A histidine on a helix, flanked by nonpolar side chains, marks the binding site on this DUF6883 domain-containing protein from Methylobacteriaceae. The binder is an antibody Fv, with its VH and VL chains each numbered sequentially. All structures here are modelled, so every effect on binding is a prediction and not a measurement.

Target: MSLDDQPTSWLIDQDKITKYLLNLTHRSGGPKPRFFLAFGFAIERPQILAHALASHPILNPPGRERTMPLGYPRLVFEGPLETPDGRAPQIRTVWQCEHPTEARFLTAVPLTR

Starting design: VH: QVQLQESGPGLVKPSETLSLTCTVSGFSMDFKDWHWVRQAPGKGLEWLGVITLYGKTYYNTPFTSRLTISVDTSKNQFSLKLSSVTAADTAVYYCARAFLFVIDHWGQGTLVTVSS VL: EIVLTQSPDFQSVTPKEKVTITCRASQSVYRRLHWYQQKPDQSPKLLIKHASTLESGIPSRFSGSGSGTDFTLTINSLEAEDAATYYCQQSLRLPFTFGQGTKLEIK

Predicted complex (target, then binder):
Amino acid sequence: MSLDDQPTSWLIDQDKITKYLLNLTHRSGGPKPRFFLAFGFAIERPQILAHALASHPILNPPGRERTMPLGYPRLVFEGPLETPDGRAPQIRTVWQCEHPTEARFLTAVPLTR
Amino acid sequence: QVQLQESGPGLVKPSETLSLTCTVSGFSMDFKDWHWVRQAPGKGLEWLGVITLYGKTYYNTPFTSRLTISVDTSKNQFSLKLSSVTAADTAVYYCARAFLFVIDHWGQGTLVTVSS
Amino acid sequence: EIVLTQSPDFQSVTPKEKVTITCRASQSVYRRLHWYQQKPDQSPKLLIKHASTLESGIPSRFSGSGSGTDFTLTINSLEAEDAATYYCQQSLRLPFTFGQGTKLEIK
């Protein structure tokens, strides 16, 4: 992927929101659901978190590319996530570049303790 | 149809506050960011600022001390206040809607003249 | 702050001819560069987003290309109604900025 040819579309599967990031019972989610719920996101309105995550790479350019020897390249962004409660915690978002113009959301990692 | 309409006084005295309201019709304000852009007579476009879905504001550097953008979703309105105006603030003021920070709809524009 | 410089400032063009307008950014904006058309006494209108994506309802004679610092708006067969001022605008970094504009007139 060329440095100047980053994707402009940030795709998020709804299951990442409803079954993973906001799901307190997800095996692999760890502390993430408590984190996002504490900042005002709600499973009843998953589109609010989806919009915040799609905005994150736009508001925190230019990100970093990570080469994956056996898979698609990834883009990693770090910076404030806009939240309903306005506290805007620092997070990392990771995106898989499956297409020249599109990246798919993989995960979000809180950077605050 | 999506419509954005600016309203407010067309004449403002120097040192006073310019105040404009943009009324949004034809769609919900949810999941959009709301921008103000101005154009001095015969000049180019100048981005003033934005208010995001969550109420966070970002202002162009020369305006950070004078500009306030706010939103009232219950009235489908967002507004601009620019304090301490001078003749240099005479311009057509546009409100605008963006999705994920790409402006895709513009208001009709309203001329504001700063004069004694 | 990212400065966008357009060329030319002004161009008088014969109908049916191809027109090329350029926009150069002071630093890479990737593909977060958009083109707007402003006809006399009208509001701006979005033509192209993300360097090359044509907005719905815009005639196919308009196209955009480029990434990084160098961008081009092309009108393949100029129509009389294309007489307007054209602006590029970047949305990579706040504050967002516009180019100074390119005015097209029809001969």

That histidine is target His51, and in the starting design, our first lead, VH Phe31, Leu53 and Leu100 gather around it.

Problem: True or false: with VL S28H, the Fv is predicted to bind less well than the starting design.

Solution: False; it is predicted to bind about as well. In CDR-L1, Ser28 hydrogen-bonds to target Asp4, whereas histidine rests against that residue. One contact seems to stand in for the other, and the lead is unchanged.

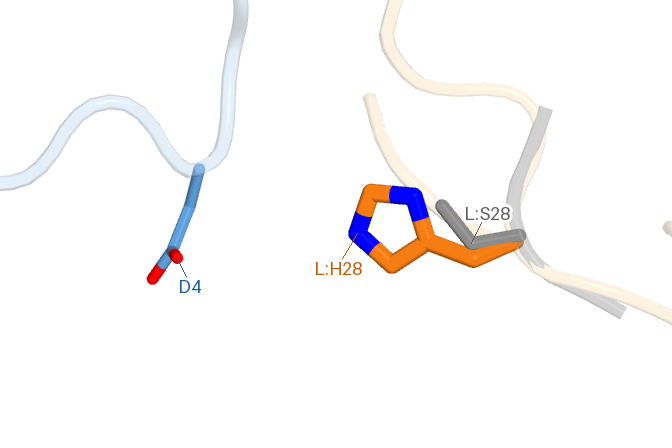
VL S28H beside target Asp4, with the old side chain in gray, the new one in orange and the target in blue. Only one of the repeated predictions is pictured each time, with dashes for its possible hydrogen bonds; the discussion ignores those that don't recur across predictions.

Problem: In terms of binding, is VH F101L an improvement or a regression over the current lead?

Solution: A large predicted regression. Phe101 in CDR-H3 lies against target Ile58 and Leu59, and with leucine the Fv cannot be placed reliably. Leucine is also nonpolar, so this patch probably needs the ring's size or flat shape.

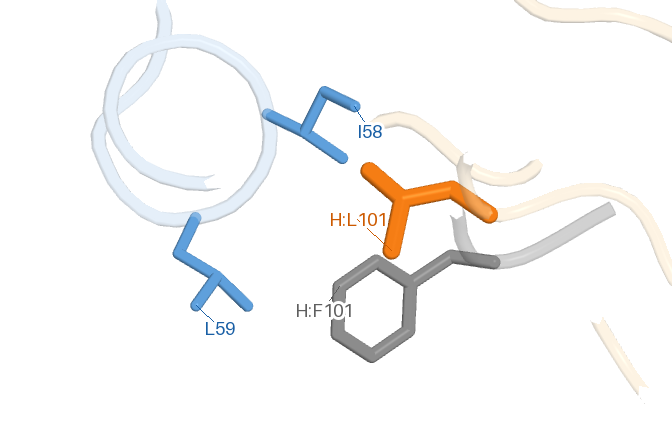
VH F101L, overlaid on the lead's pose, with target Ile58 and Leu59.

Problem: Does the VL R31N variant show enhanced affinity over the current lead?

Solution: No, predicted affinity is greatly diminished. Arg31 in CDR-L1 forms a salt bridge with target Asp5. The variant has no dependable bound model, but a short, neutral asparagine would presumably give up both the reach and the charge of that pairing.

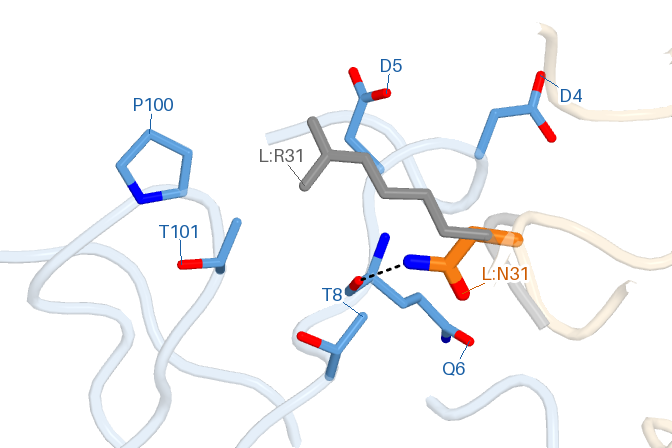
VL R31N near target Asp4, Asp5, Gln6 and Thr8.

Problem: How would you describe the impact of VH L53I on binding?

Solution: Strongly negative, by prediction. Leu53 in CDR-H2 touches target His51, and isoleucine leaves the binding mode uncertain. The two side chains are isomers, which points to shape: branching nearer the backbone may fit poorly here.

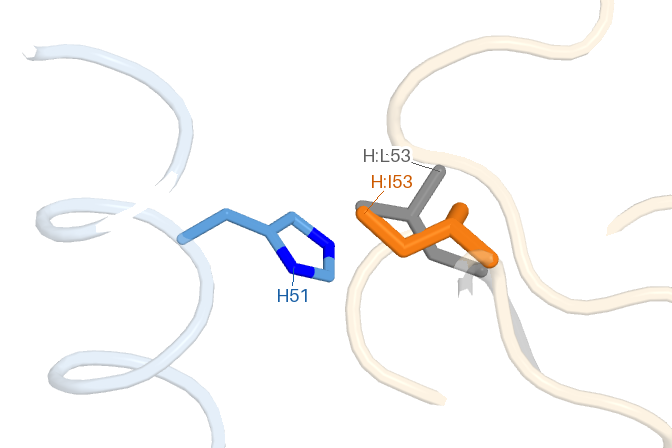
VH L53I next to target His51.

Problem: True or false: with VL H50Y, the Fv no longer binds as well as the current lead.

Solution: True, it is expected to bind far less well. His50 in CDR-L2 sits against target Thr8. No convincing complex emerges with tyrosine, whose larger ring may be hard to accommodate.

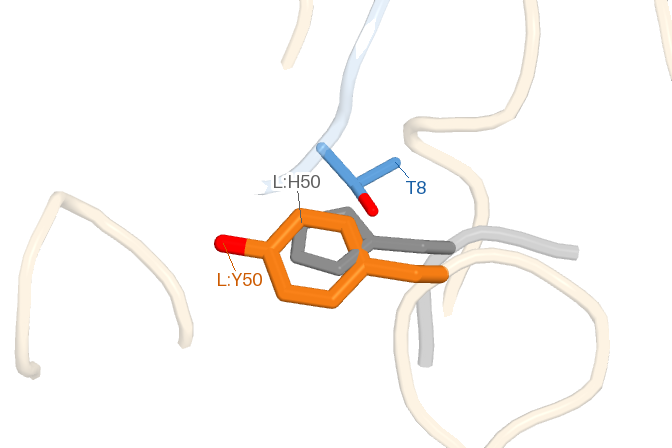
VL H50Y next to target Thr8.

Problem: Is VL R32Y an improvement or a regression in binding?

Solution: A steep computed regression. Arg32 in CDR-L1 hydrogen-bonds to the backbone of target Pro57 and Ile58. Arginine can donate to several carbonyl oxygens at once, which tyrosine probably cannot mimic, although the variant's structure is too uncertain to confirm this.

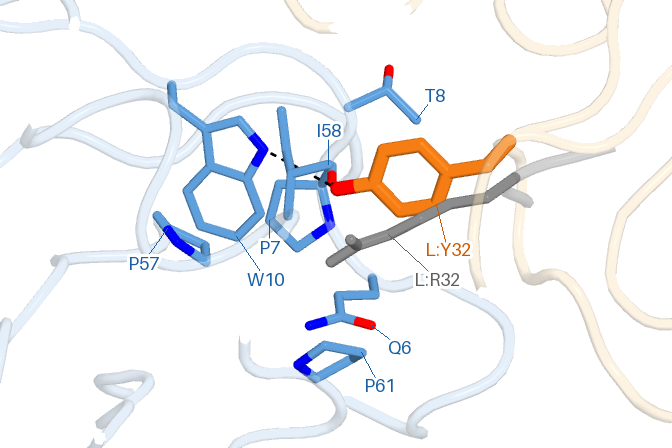
VL R32Y among target residues including Trp10, Pro57, Ile58 and Pro61.

Problem: Does VH Y54R enhance affinity over the current lead?

Solution: No, modelled affinity falls sharply. Tyr54 in CDR-H2 nestles among target Ile48, Ala52, Glu82, Thr83 and Pro84, and hydrogen-bonds to the Ile48 backbone. The arginine variant finds no settled placement, plausibly because a flexible, charged side chain is ill suited to this largely nonpolar pocket.

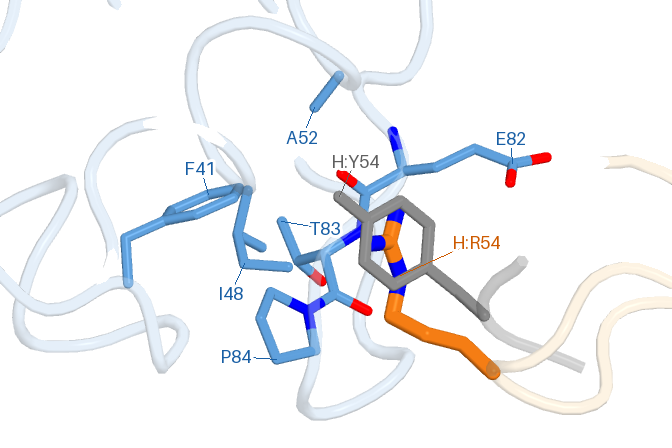
VH Y54R, overlaid on the lead's pose, with target Phe41, Ile48, Ala52, Glu82, Thr83 and Pro84.

Problem: What impact would you expect VL S28G to have on binding?

Solution: Negative, most likely, as predicted binding weakens. Glycine loses serine's hydrogen bond to target Asp4 and makes no lasting contact of its own. VL framework Ser67 also shifts its hydrogen bond from target Asp5 to the Asp4 backbone. Together with the histidine variant, this suggests that VL position 28 benefits from a side chain that reaches Asp4.

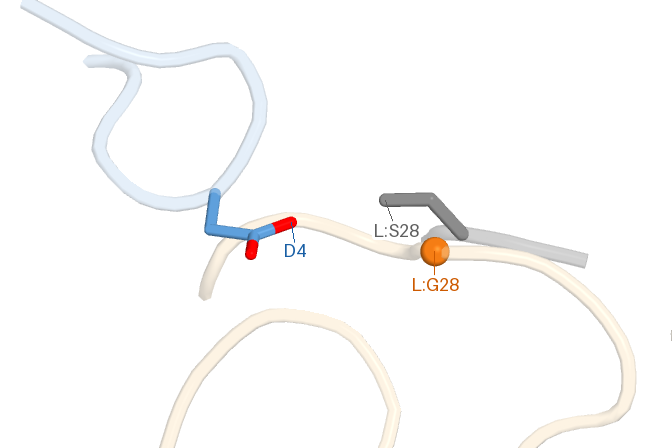
VL S28G beside target Asp4.

Problem: True or false: with VH F31L, the Fv binds less well than the current lead.

Solution: False; it is predicted to bind better. Leucine in CDR-H1 keeps phenylalanine's contacts with target Gln47, Ile48 and His51, and a backbone hydrogen bond to His51 appears. VL Arg31 also gains a hydrogen bond to the backbone of target Pro100. The smaller side chain may let the loop settle more comfortably, and this variant becomes the current lead.

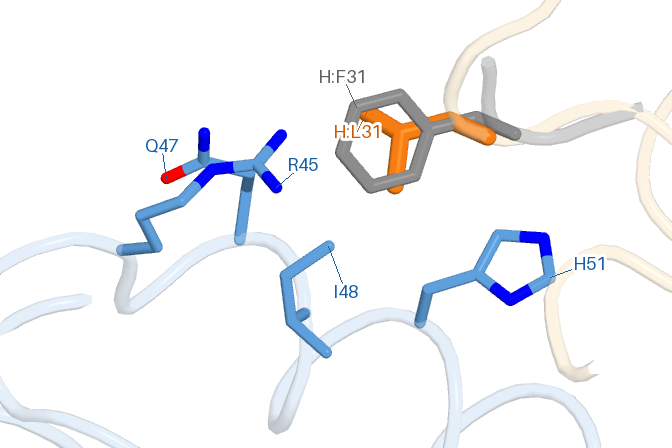
VH F31L with target Arg45, Gln47, Ile48 and His51.

Problem: In terms of binding, is VH T52E an improvement or a regression over this new lead?

Solution: A severe predicted regression. Thr52 in CDR-H2 touches and hydrogen-bonds to target Glu82. Glutamate yields no trustworthy complex, and repulsion between two neighbouring carboxylates is a likely reason.

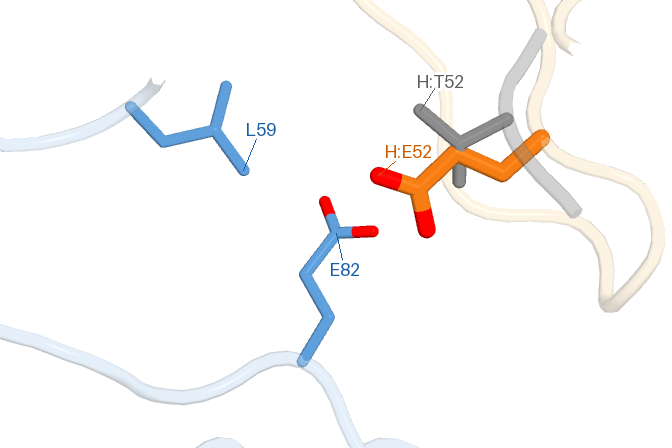
VH T52E, overlaid on the lead's pose, with target Leu59 and Glu82.

Problem: Does the VL H50N variant show enhanced affinity?

Solution: No, its computed affinity is much diminished. Asparagine still touches target Thr8, as histidine does. VL Arg32 gains packing against target Ile58, while VL Arg31 loses its bond to target Pro100. These small shifts do not explain so large a drop.

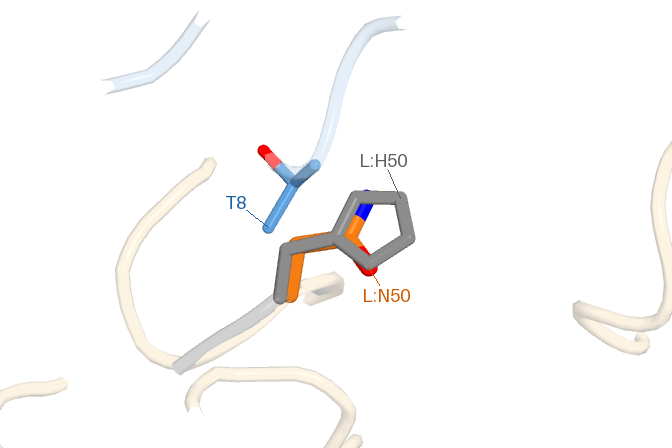
VL H50N next to target Thr8.

Problem: How would you describe the impact of VH L100D on binding?

Solution: Very negative, according to the prediction. In the current lead, Leu100 of CDR-H3 covers target His51, Ala54, Ser55 and Ile58. Aspartate leaves the bound arrangement unresolved, probably because it removes nonpolar packing and brings a charge that is costly to bury.

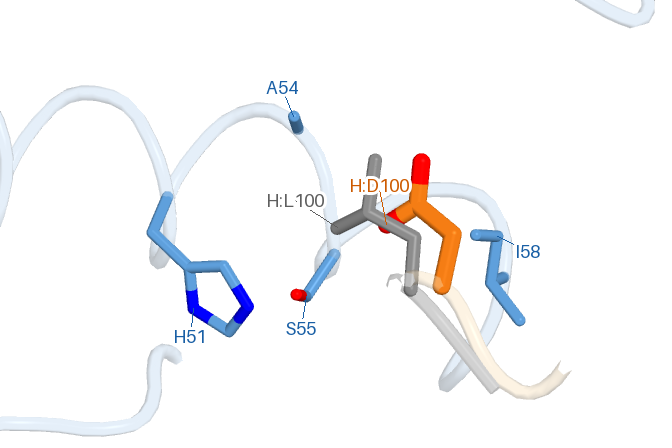
VH L100D with target His51, Ala54, Ser55 and Ile58.

Problem: True or false: with VH K56R, the Fv no longer binds as well as the current lead.

Solution: False; its predicted binding improves. Lys56 in CDR-H2 only grazes target Glu82, whereas arginine forms a salt bridge with it and lies against both Glu82 and target Ala88. The charge is unchanged, so the gain probably comes from arginine's longer reach and broad guanidinium group. This substitution joins VH F31L in the current lead.

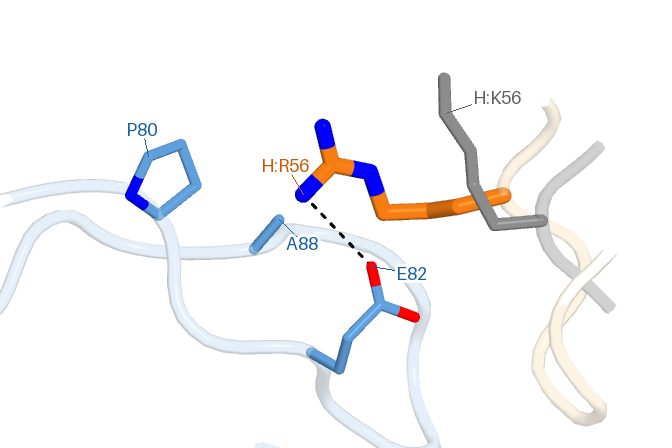
VH K56R with target Pro80, Glu82 and Ala88.

Problem: Is VH Y54F an improvement or a regression in binding over the current lead?

Solution: A predicted improvement. In this lead, Tyr54 touches target Ile48, Thr83 and Pro84 but no longer shows its earlier hydrogen bond. Phenylalanine keeps those contacts and adds target Phe41, Ala52 and Glu82. Elsewhere, VH Phe99 meets target His51, while VH Arg56 leaves Ala88 and VH Tyr58 loses its hydrogen bond to Glu82. Given the arginine result at position 54, the pocket appears to favor a nonpolar ring, and the substitution is carried forward.

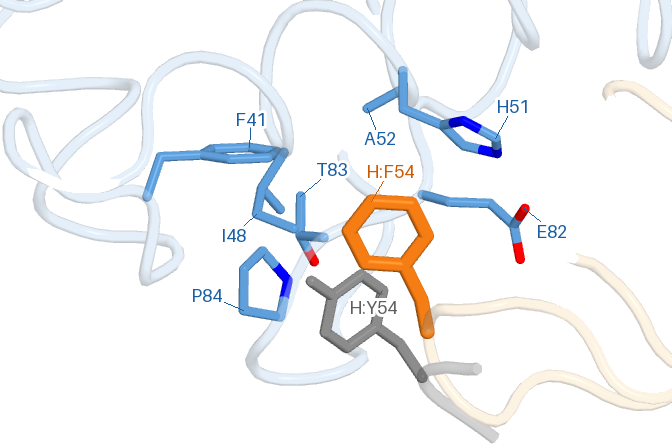
VH Y54F among target Phe41, Ile48, His51, Ala52, Glu82, Thr83 and Pro84.

Problem: Does the VH D30E variant show enhanced affinity over the current lead?

Solution: No, predicted affinity is comparable. Either acid at this CDR-H1 position forms a salt bridge with target Arg45, so the extra length seems to matter little. The lead keeps Asp30.

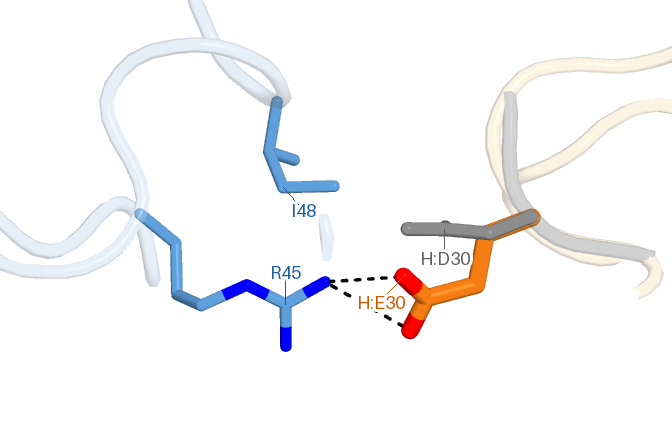
VH D30E with target Arg45 and Ile48.

The best design overall carries VH F31L, K56R and Y54F. Its interface is modelled with confidence, and it is predicted to bind far better than the starting design.

Final design: VH: QVQLQESGPGLVKPSETLSLTCTVSGFSMDLKDWHWVRQAPGKGLEWLGVITLFGRTYYNTPFTSRLTISVDTSKNQFSLKLSSVTAADTAVYYCARAFLFVIDHWGQGTLVTVSS VL: EIVLTQSPDFQSVTPKEKVTITCRASQSVYRRLHWYQQKPDQSPKLLIKHASTLESGIPSRFSGSGSGTDFTLTINSLEAEDAATYYCQQSLRLPFTFGQGTKLEIK

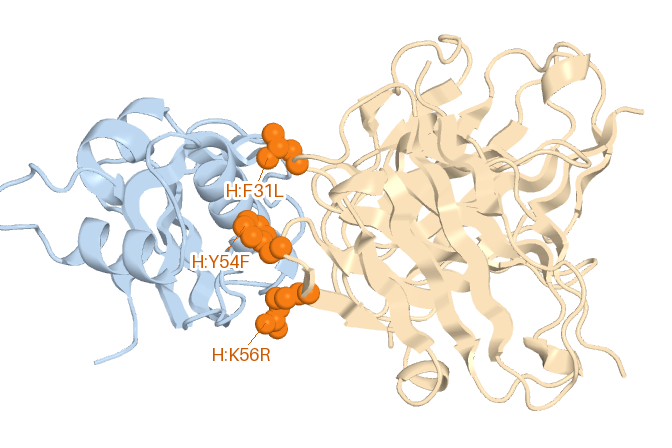
The final complex, with the target in pale blue, the Fv in pale orange and the side chains that differ from the start as orange spheres.

For this target, the predictions favor well-fitted nonpolar side chains along the helical surface: leucines at VH 31, 53 and 100 around target His51, phenylalanine at VH 101 against target Ile58 and Leu59, and another at VH 54 between target Ile48 and Pro84.

Around that core, they favor polar partners. VH Thr52 and Arg56 engage target Glu82, VL Arg31 meets target Asp5, VL Arg32 bonds to the target backbone at Pro57 and Ile58, and VL His50 sits beside target Thr8. There is some latitude at VH 30, where either acid serves, and at VL 28, which accepts serine or histidine but fares worse with glycine.

The predictions argue against arginine at VH 54, aspartate at VH 100, an acid facing target Glu82, and giving up the arginines at VL 31 and 32 or the histidine at VL 50. Even mild changes of shape, such as isoleucine at VH 53 or leucine at VH 101, carry a large predicted cost.